# Editing a nanobody against a GNAT family acetyltransferase

The starting design is a nanobody (VHH) modelled against a GNAT family acetyltransferase from Cuneatibacter caecimuris.

Target sequence: MNVIGLITEENIIWAARIHSASWKESHKEICSEPFLERHTVDSQIQYIQKEISRGKKFYMLTDGEPVGIISVDVNLIENLYVLPEQQRKGYGTSLLRWAVSRCSGIPTLWILSTNTAARCLYEKEGFRLTGKIHPLSETLTELEMAMHTAKRRILL

Starting nanobody: QVQLQESGGGLVQAGGSLRLSCAGSGRTDSILIMAWFRQAPGKEREFVSSIDLDRGSTVYRDSVKGRFTIARDNAANAVYLQMNSLKPEDTAVYYCAAYDLFSGRTYWGQGTQVTVSS

Modelled complex:
Amino acid sequence: MNVIGLITEENIIWAARIHSASWKESHKEICSEPFLERHTVDSQIQYIQKEISRGKKFYMLTDGEPVGIISVDVNLIENLYVLPEQQRKGYGTSLLRWAVSRCSGIPTLWILSTNTAARCLYEKEGFRLTGKIHPLSETLTELEMAMHTAKRRILL
Amino acid sequence: QVQLQESGGGLVQAGGSLRLSCAGSGRTDSILIMAWFRQAPGKEREFVSSIDLDRGSTVYRDSVKGRFTIARDNAANAVYLQMNSLKPEDTAVYYCAAYDLFSGRTYWGQGTQVTVSS
């Protein structure tokens, strides 16, 4: 049974564990081992606590156990992570749709250019590249995506 | 979560030099990439240079290659942009940006003005 709920002080440690595990797995080909070791559960608790205090909403998906997280800052969707062993089971889609439902305006997000799996997911859910980019390095560029206005008409 | 402070801007004659600095505060240990962007009046913000803080690799916009150098300041959580052989077309507000791998989010400074007079 899938339940999506707010991250609060009561469940933040589970959210931080999901973030840390998913981040390390997804970044071990991008980052050095010393850089990866900086990403601790404690550091993620502090990050999430600070962002919540600034008004960002974090959500956790539970299906018998905690499996994934996402955050929303007004219309900006961030921090979509699903535990590596729980991927490709539709949890990412469920979290994304939940976050879209929480946006009052046009849902927007940024992805790394190398993240083709996330881009596939976002495009299937109605996000399209806006053309805004942030070059970061030789191999990494941030790409902005937004949900096209045609999606509002589909909801009729 | 990450606060960025630029400094070092100012007025300089063409052919001169300036050094911009960007200091990060708050939670900076997850910043993978720091970058400089600039925006001239009436134009869109454009990429200038970046440095990968983990591997040390650098990227430059073609128009600044050989004139600008981005480097990490090992004595501080900071990066700088050494700008040599400045031209009037380098006049802009220069913004520091930091890409945080933990959040997947870019943080921006408030900018510092660089004016190059002929």

Numbering is sequential along each chain and follows no antibody scheme. All structures and outcomes here are computed predictions, and none has been checked by experiment.

The nanobody covers a helical region of the target and a neighbouring patch of strands and loops. On the helical side, its CDR3 residues Leu101 and Phe102 rest against target Trp23, while CDR1 and CDR2 meet the stretch from target Ile30 to Arg38. On the other side, binder Ile33, Ser50, Val59 and Tyr99 join the framework aromatics Phe37, Phe47 and Trp108 around the target segment from His134 to Glu142.

Each variant is made from the best design so far, the incumbent, and compared with it.

## Leu32Tyr and Asp54Ser

Binder Leu32 in CDR1 lies against target Phe35. Asp54 in CDR2 touches the same ring and hydrogen bonds to the side chain and backbone of target Ser32. With both replaced, predicted binding is weaker, and the starting design stays the incumbent.

The variant cannot be placed reliably, so its contacts are unknown. Tyrosine may crowd the site, or serine may fall short of its partner.

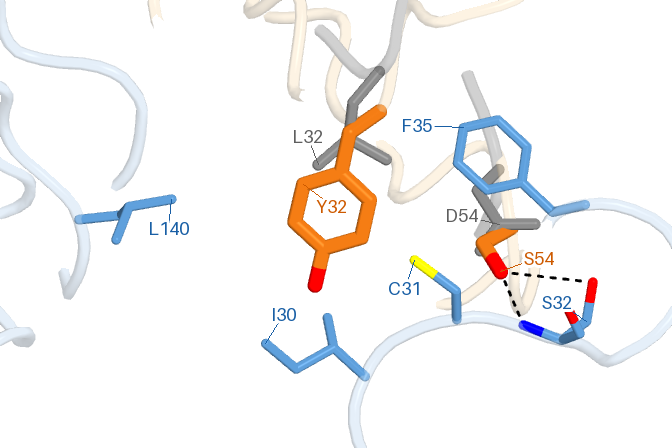
Leu32Tyr and Asp54Ser near target Ser32 and Phe35, with old side chains in gray, new ones in orange and target residues in blue. Dashes in these pictures mark polar contacts in a single prediction; a bond that most other predictions lack is treated as absent in the text.

## Ser50Lys

Binder Ser50 in CDR2 hydrogen bonds to the backbone of target Leu136. Lysine here brings a predicted loss and is dropped. No dependable arrangement emerges, but a long, charged side chain plausibly fits badly so close to the target loop.

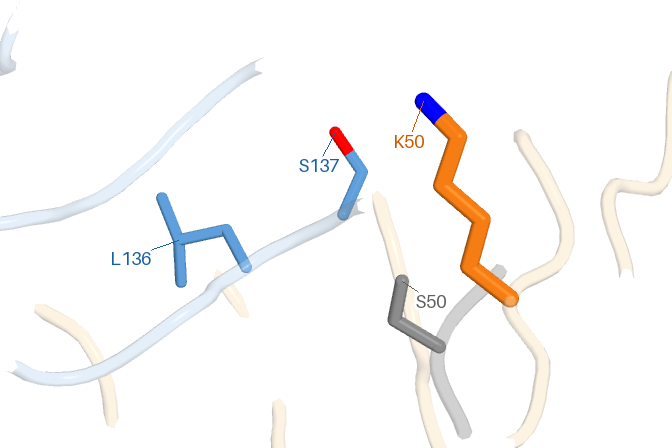
Ser50Lys beside target Leu136 and Ser137.

## Ser50Ala

This edit removes the hydroxyl that bonds to target Leu136. The modelled interaction is essentially unchanged, and the incumbent keeps serine. Alanine sits against Leu136 instead, which suggests that small size matters more here than the hydrogen bond.

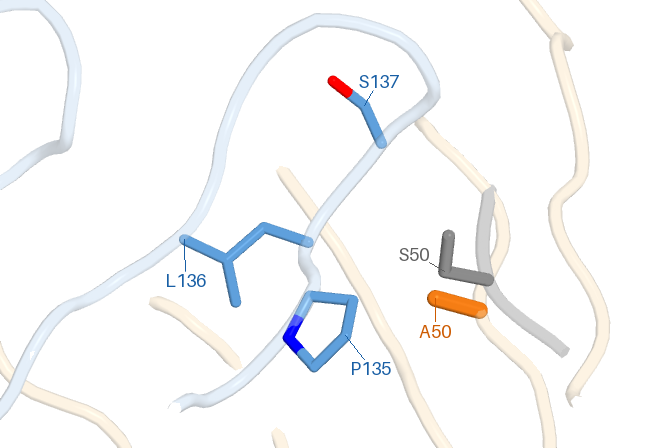
Ser50Ala beside target Pro135, Leu136 and Ser137.

## Ser50Tyr and Arg105Lys

The same serine, bonded to target Leu136, changes along with CDR3 Arg105, which forms salt bridges to target Glu51, Asp73 and Glu78 and lies near the like charge of Lys56. The modelled interaction gets weaker, so neither edit is kept.

There is no trustworthy pose to inspect. An oversized residue at position 50 would fit the lysine and alanine results, though Arg105Lys could also contribute.

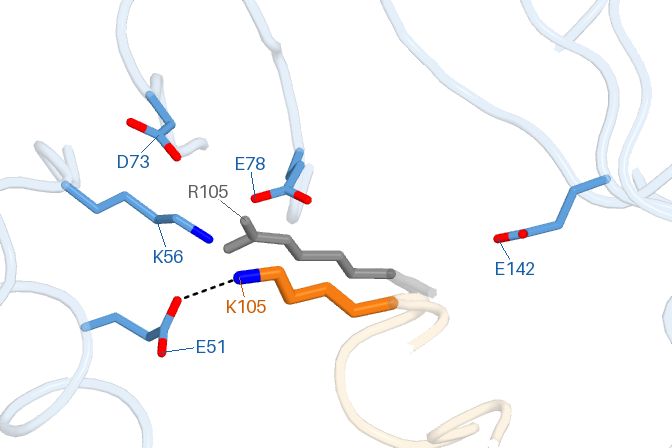
Arg105Lys among target Glu51, Lys56, Asp73 and Glu78.

## Phe102Trp

Binder Phe102 in CDR3 nestles against target Trp23, His39 and Gln44, with its backbone bonded to His19. Tryptophan gives a predicted gain, and this variant becomes the incumbent.

The indole keeps Trp23 and His39 and reaches Ser43 and Tyr47, giving up the His19 bond and the Gln44 contact. Its broader ring probably covers more of this aromatic pocket.

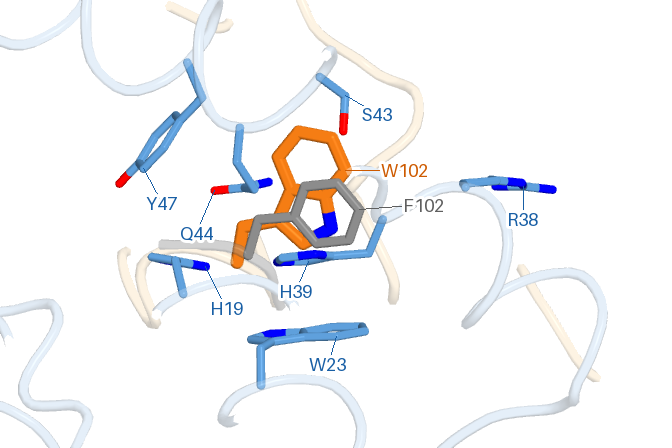
Phe102Trp among target Trp23, His39, Ser43 and Tyr47.

## Trp102Phe and Ser103Asn

Binder Trp102, touching target Trp23, His39, Ser43 and Tyr47, returns to phenylalanine, while its neighbour Ser103, against Tyr47, becomes asparagine. Predicted binding is stronger, and both edits carry forward.

Asn103 keeps Tyr47 and adds a hydrogen bond to target Gln44. Phe102 now meets target Trp23, Phe35, Arg38 and His39, and its backbone bonds to His19 and Trp23. Binder Gln1 also replaces Arg27 against target Tyr47.

This design differs from the start only by Ser103Asn, so that edit accounts for the gain over the start, probably because the amide reaches a polar partner that serine cannot. Tryptophan alongside Asn103 remains untested.

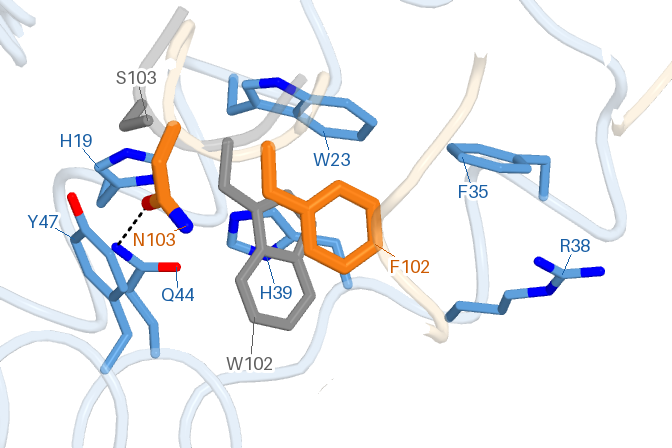
Trp102Phe and Ser103Asn with target His19, Trp23, Phe35, Gln44 and Tyr47.

## Ser30Arg and Ile33Tyr

In CDR1, Ser30 only grazes target Phe35, and Ile33 leans on target Leu136. The pair of edits makes the modelled interaction stronger and enters the incumbent.

Tyr33 spans target Leu136 and Leu140, while Arg30 makes only glancing contact with Phe35, Ser43 and Tyr47. Binder Asp54 trades target Ser32 for a salt bridge to Arg38, and binder Asn103 gains a bond to target His19. Either wider hydrophobic coverage or these polar shifts could explain the gain, and neither edit can be credited alone.

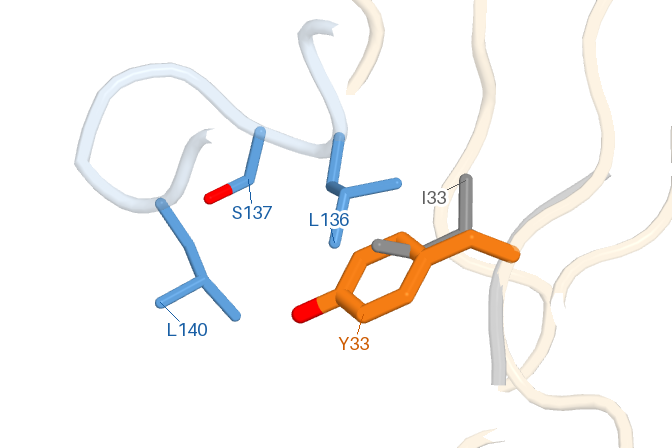
Ile33Tyr beside target Leu136, Ser137 and Leu140.

## Asp29Ser and Leu32Tyr

The backbone of CDR1 Asp29 bonds to target Arg38, and Leu32 rests on target Phe35. The result is a large predicted loss, and the incumbent stands.

Ser29 preserves the backbone bond, and Tyr32 touches target Cys31 as well as Phe35. However, binder Leu101 loses Phe35 and binder Asp54 loses its bridge to Arg38, hinting that the larger ring disturbs its neighbours.

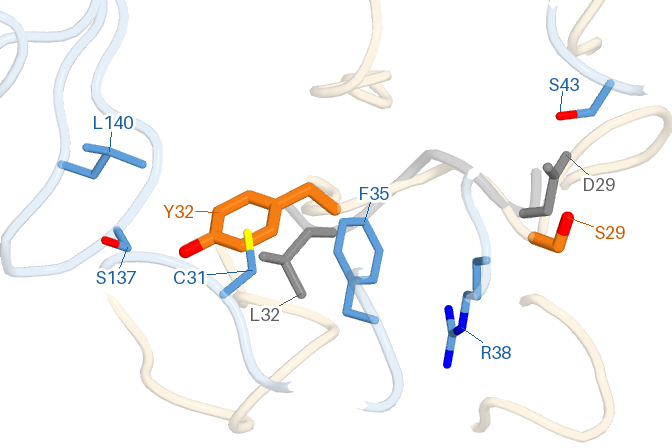
Asp29Ser and Leu32Tyr near target Cys31, Phe35 and Arg38.

## Leu32Tyr

Here the binder leucine against target Phe35 changes alone. Predicted binding is much weaker, so leucine stays.

Tyr32 adds a hydrogen bond to the backbone of target Ile30 and a contact with Cys31, yet Leu101 and Asp54 lose the same partners as before. Tyrosine is therefore enough to cause a large loss, probably by crowding the area around Phe35. A residue can gain contacts while the whole interface suffers.

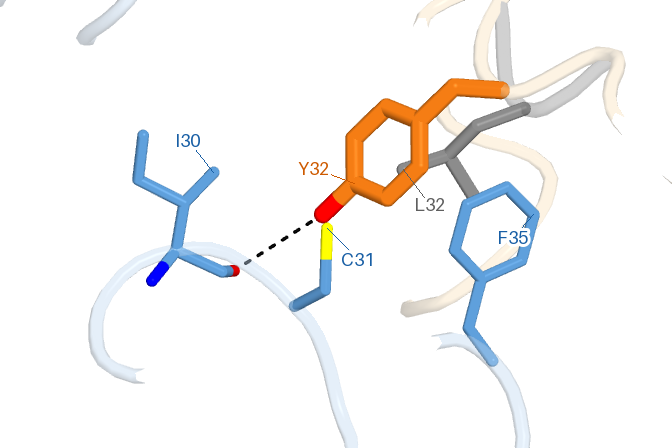
Leu32Tyr beside target Ile30, Cys31 and Phe35.

## Phe102Leu

The ring of binder Phe102 sits among target Trp23, Phe35, Arg38 and His39. With leucine, the modelled interaction gets far weaker, and the edit is discarded.

Leu102 keeps the backbone bond to target His19 and touches His19, Trp23 and Gln44, but no longer meets Phe35, Arg38 or His39. Hydrophobicity alone seems insufficient: the pocket appears to favor a broad, flat ring, which phenylalanine and tryptophan both supply.

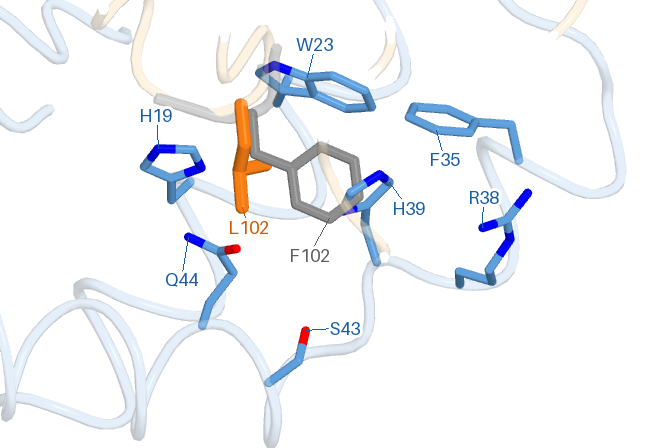
Phe102Leu among target His19, Trp23, Phe35, Arg38 and His39.

## Tyr33Ile, Leu53Trp and Phe102Ser

Binder Tyr33 covers target Leu136 and Leu140, Leu53 in CDR2 has no consistent partner, and Phe102 fills the pocket at target Trp23. Together the edits produce a large predicted loss, and none is retained.

The variant's placement is too uncertain to read. Removing the ring at 102 is a likely cause, given the leucine result, but it is not isolated here.

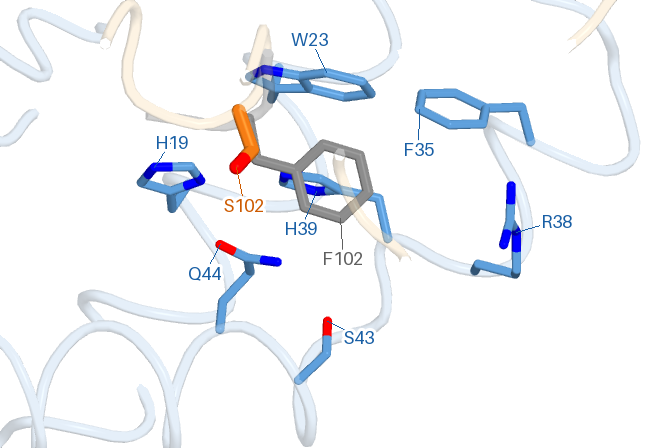
Phe102Ser with target Trp23, Phe35, Arg38 and His39.

## Asn103Leu

Binder Asn103 hydrogen bonds to target His19 and Gln44 and lies against Tyr47. Predicted binding becomes much weaker with leucine, leaving the incumbent in place.

No reliable complex is available to examine. Leucine is similar in size but its side chain cannot hydrogen bond, so the missing amide is the likely problem.

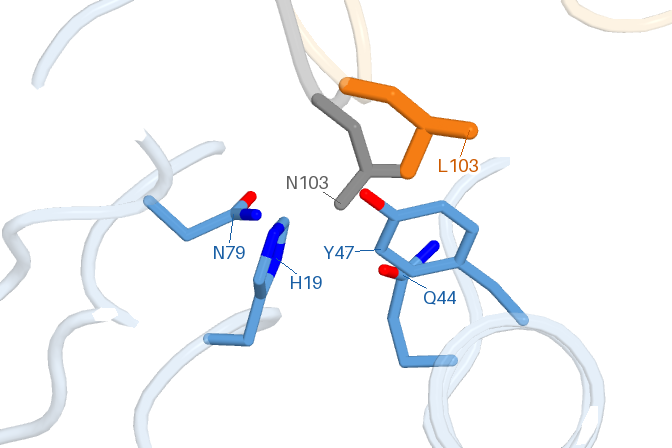
Asn103Leu near target His19, Gln44 and Tyr47.

## Arg55Tyr and Phe102Lys

Arg55 in CDR2 bonds to the backbone of target Ile30, and Phe102 occupies the target's Trp23 pocket. The predicted loss is large, and both original residues stay.

This variant also lacks a dependable pose. Putting a charge in place of the ring, close to target Arg38, is plausibly costly, though the edit at 55 may share the blame.

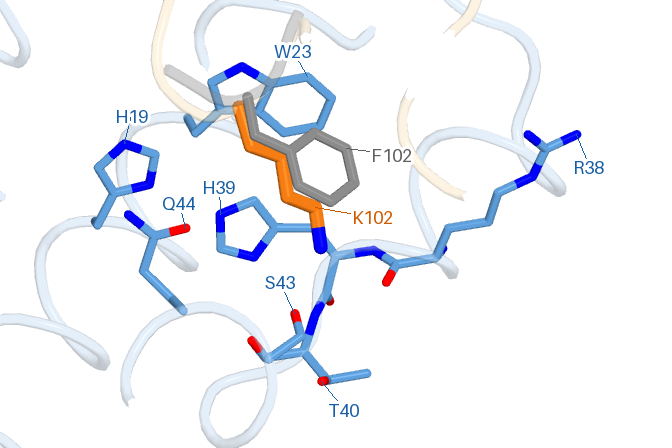
Phe102Lys, overlaid on the earlier design's pose, with target Trp23, Arg38 and His39.

## Leu32Met and Asn103Ile

Binder Leu32 touches target Phe35, while Asn103 bonds to target His19 and Gln44. Changing both leaves the modelled interaction far weaker, and the incumbent holds.

Met32 spreads across target Ile30, Cys31 and Phe35. Ile103 retains only Tyr47, and binder Gln1 lets go of target Tyr47 and Glu51. Losing the amide's bonds would explain this as it does Asn103Leu, but methionine's own effect is unknown.

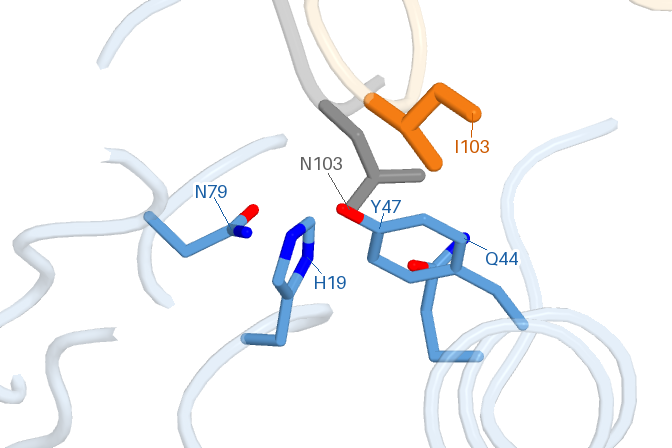
Asn103Ile near target His19, Gln44 and Tyr47.

## Tyr33Ile, Arg105Lys and Thr106Leu

Binder Tyr33 lies over target Leu136 and Leu140. In CDR3, Arg105 pairs with target Asp73 and Glu78, and Thr106 just brushes His134 and Glu142. The combination yields a predicted gain and becomes the incumbent.

Leu106 settles against target His134, and binder Phe37 picks up target Pro135. Ile33 keeps only Leu136, and Lys105 keeps the Glu78 bridge while remaining near Lys56. Better nonpolar contact around His134 may be responsible, but no edit is isolated. Binder Asp54 also returns from target Arg38 to Ser32, so that salt bridge appears dispensable.

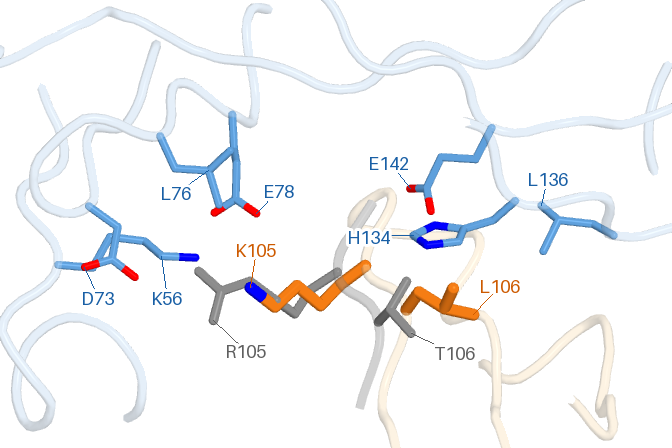
Arg105Lys and Thr106Leu with target Lys56, Asp73, Glu78, His134 and Glu142.

## Asp100Met and Phe102Ala

In CDR3, Asp100 only skims target Tyr47, while Phe102 contacts target Trp23, Phe35, Arg38 and His39. Predicted binding is far weaker, and neither edit is adopted.

Met100 finds no lasting partner. Ala102 keeps the backbone bond to His19 but, of those pocket residues, touches only Trp23, and binder Asn103 loses its bond to target Gln44. An emptied pocket is the likeliest explanation, although Asp100Met may contribute.

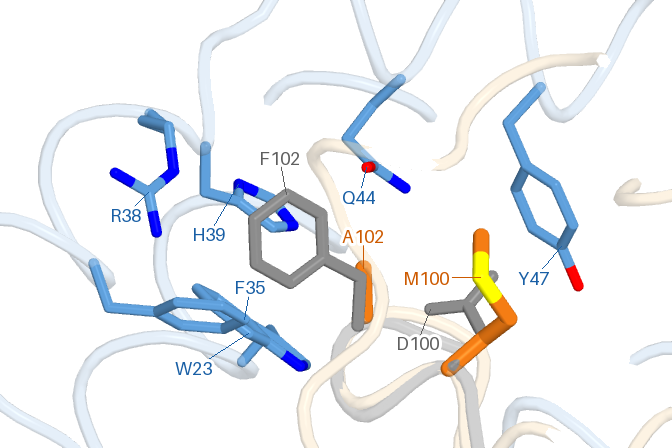
Asp100Met and Phe102Ala with target Trp23, Phe35, His39 and Tyr47.

## The resulting design

The best design overall comes from the Tyr33Ile, Arg105Lys and Thr106Leu variant: QVQLQESGGGLVQAGGSLRLSCAGSGRTDRILIMAWFRQAPGKEREFVSSIDLDRGSTVYRDSVKGRFTIARDNAANAVYLQMNSLKPEDTAVYYCAAYDLFNGKLYWGQGTQVTVSS

It differs from the start by Ser30Arg, Ser103Asn, Arg105Lys and Thr106Leu. Its predicted binding is much stronger than the starting design's, and its interface is modelled with confidence.

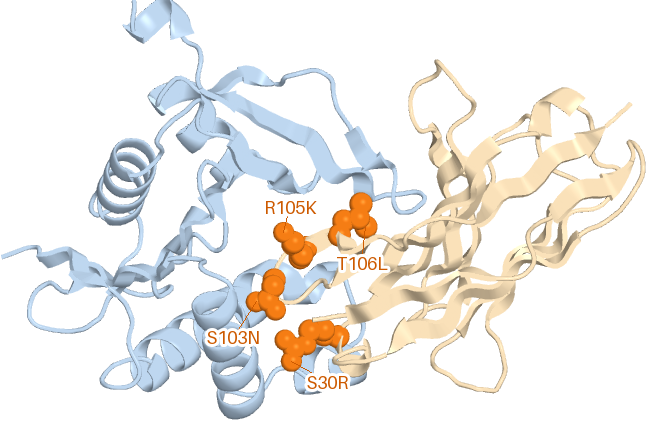
The whole final complex, with the target in pale blue, the binder in pale orange and side chains that differ from the start as orange spheres.

## What this target wants from a binder

The predictions favor an aromatic side chain at binder position 102, in the pocket around target Trp23 and His39, and asparagine at 103 to hydrogen bond with target His19 and Gln44. They favor leucine over tyrosine at 32, against target Phe35, and a small residue at 50, where serine and alanine fare alike beside target Leu136.

The best model also covers target His134 to Leu136 with nonpolar and aromatic side chains and offers a positive charge to Glu78. Binder Arg30, Lys105 and Leu106 are supported only as parts of combinations.

The clearest things to avoid are tyrosine at 32, lysine at 50, and leucine at 102 or 103. The combined edits point the same way, against bulk at 50, nonaromatic residues at 102 and hydrophobic replacements for the amide at 103.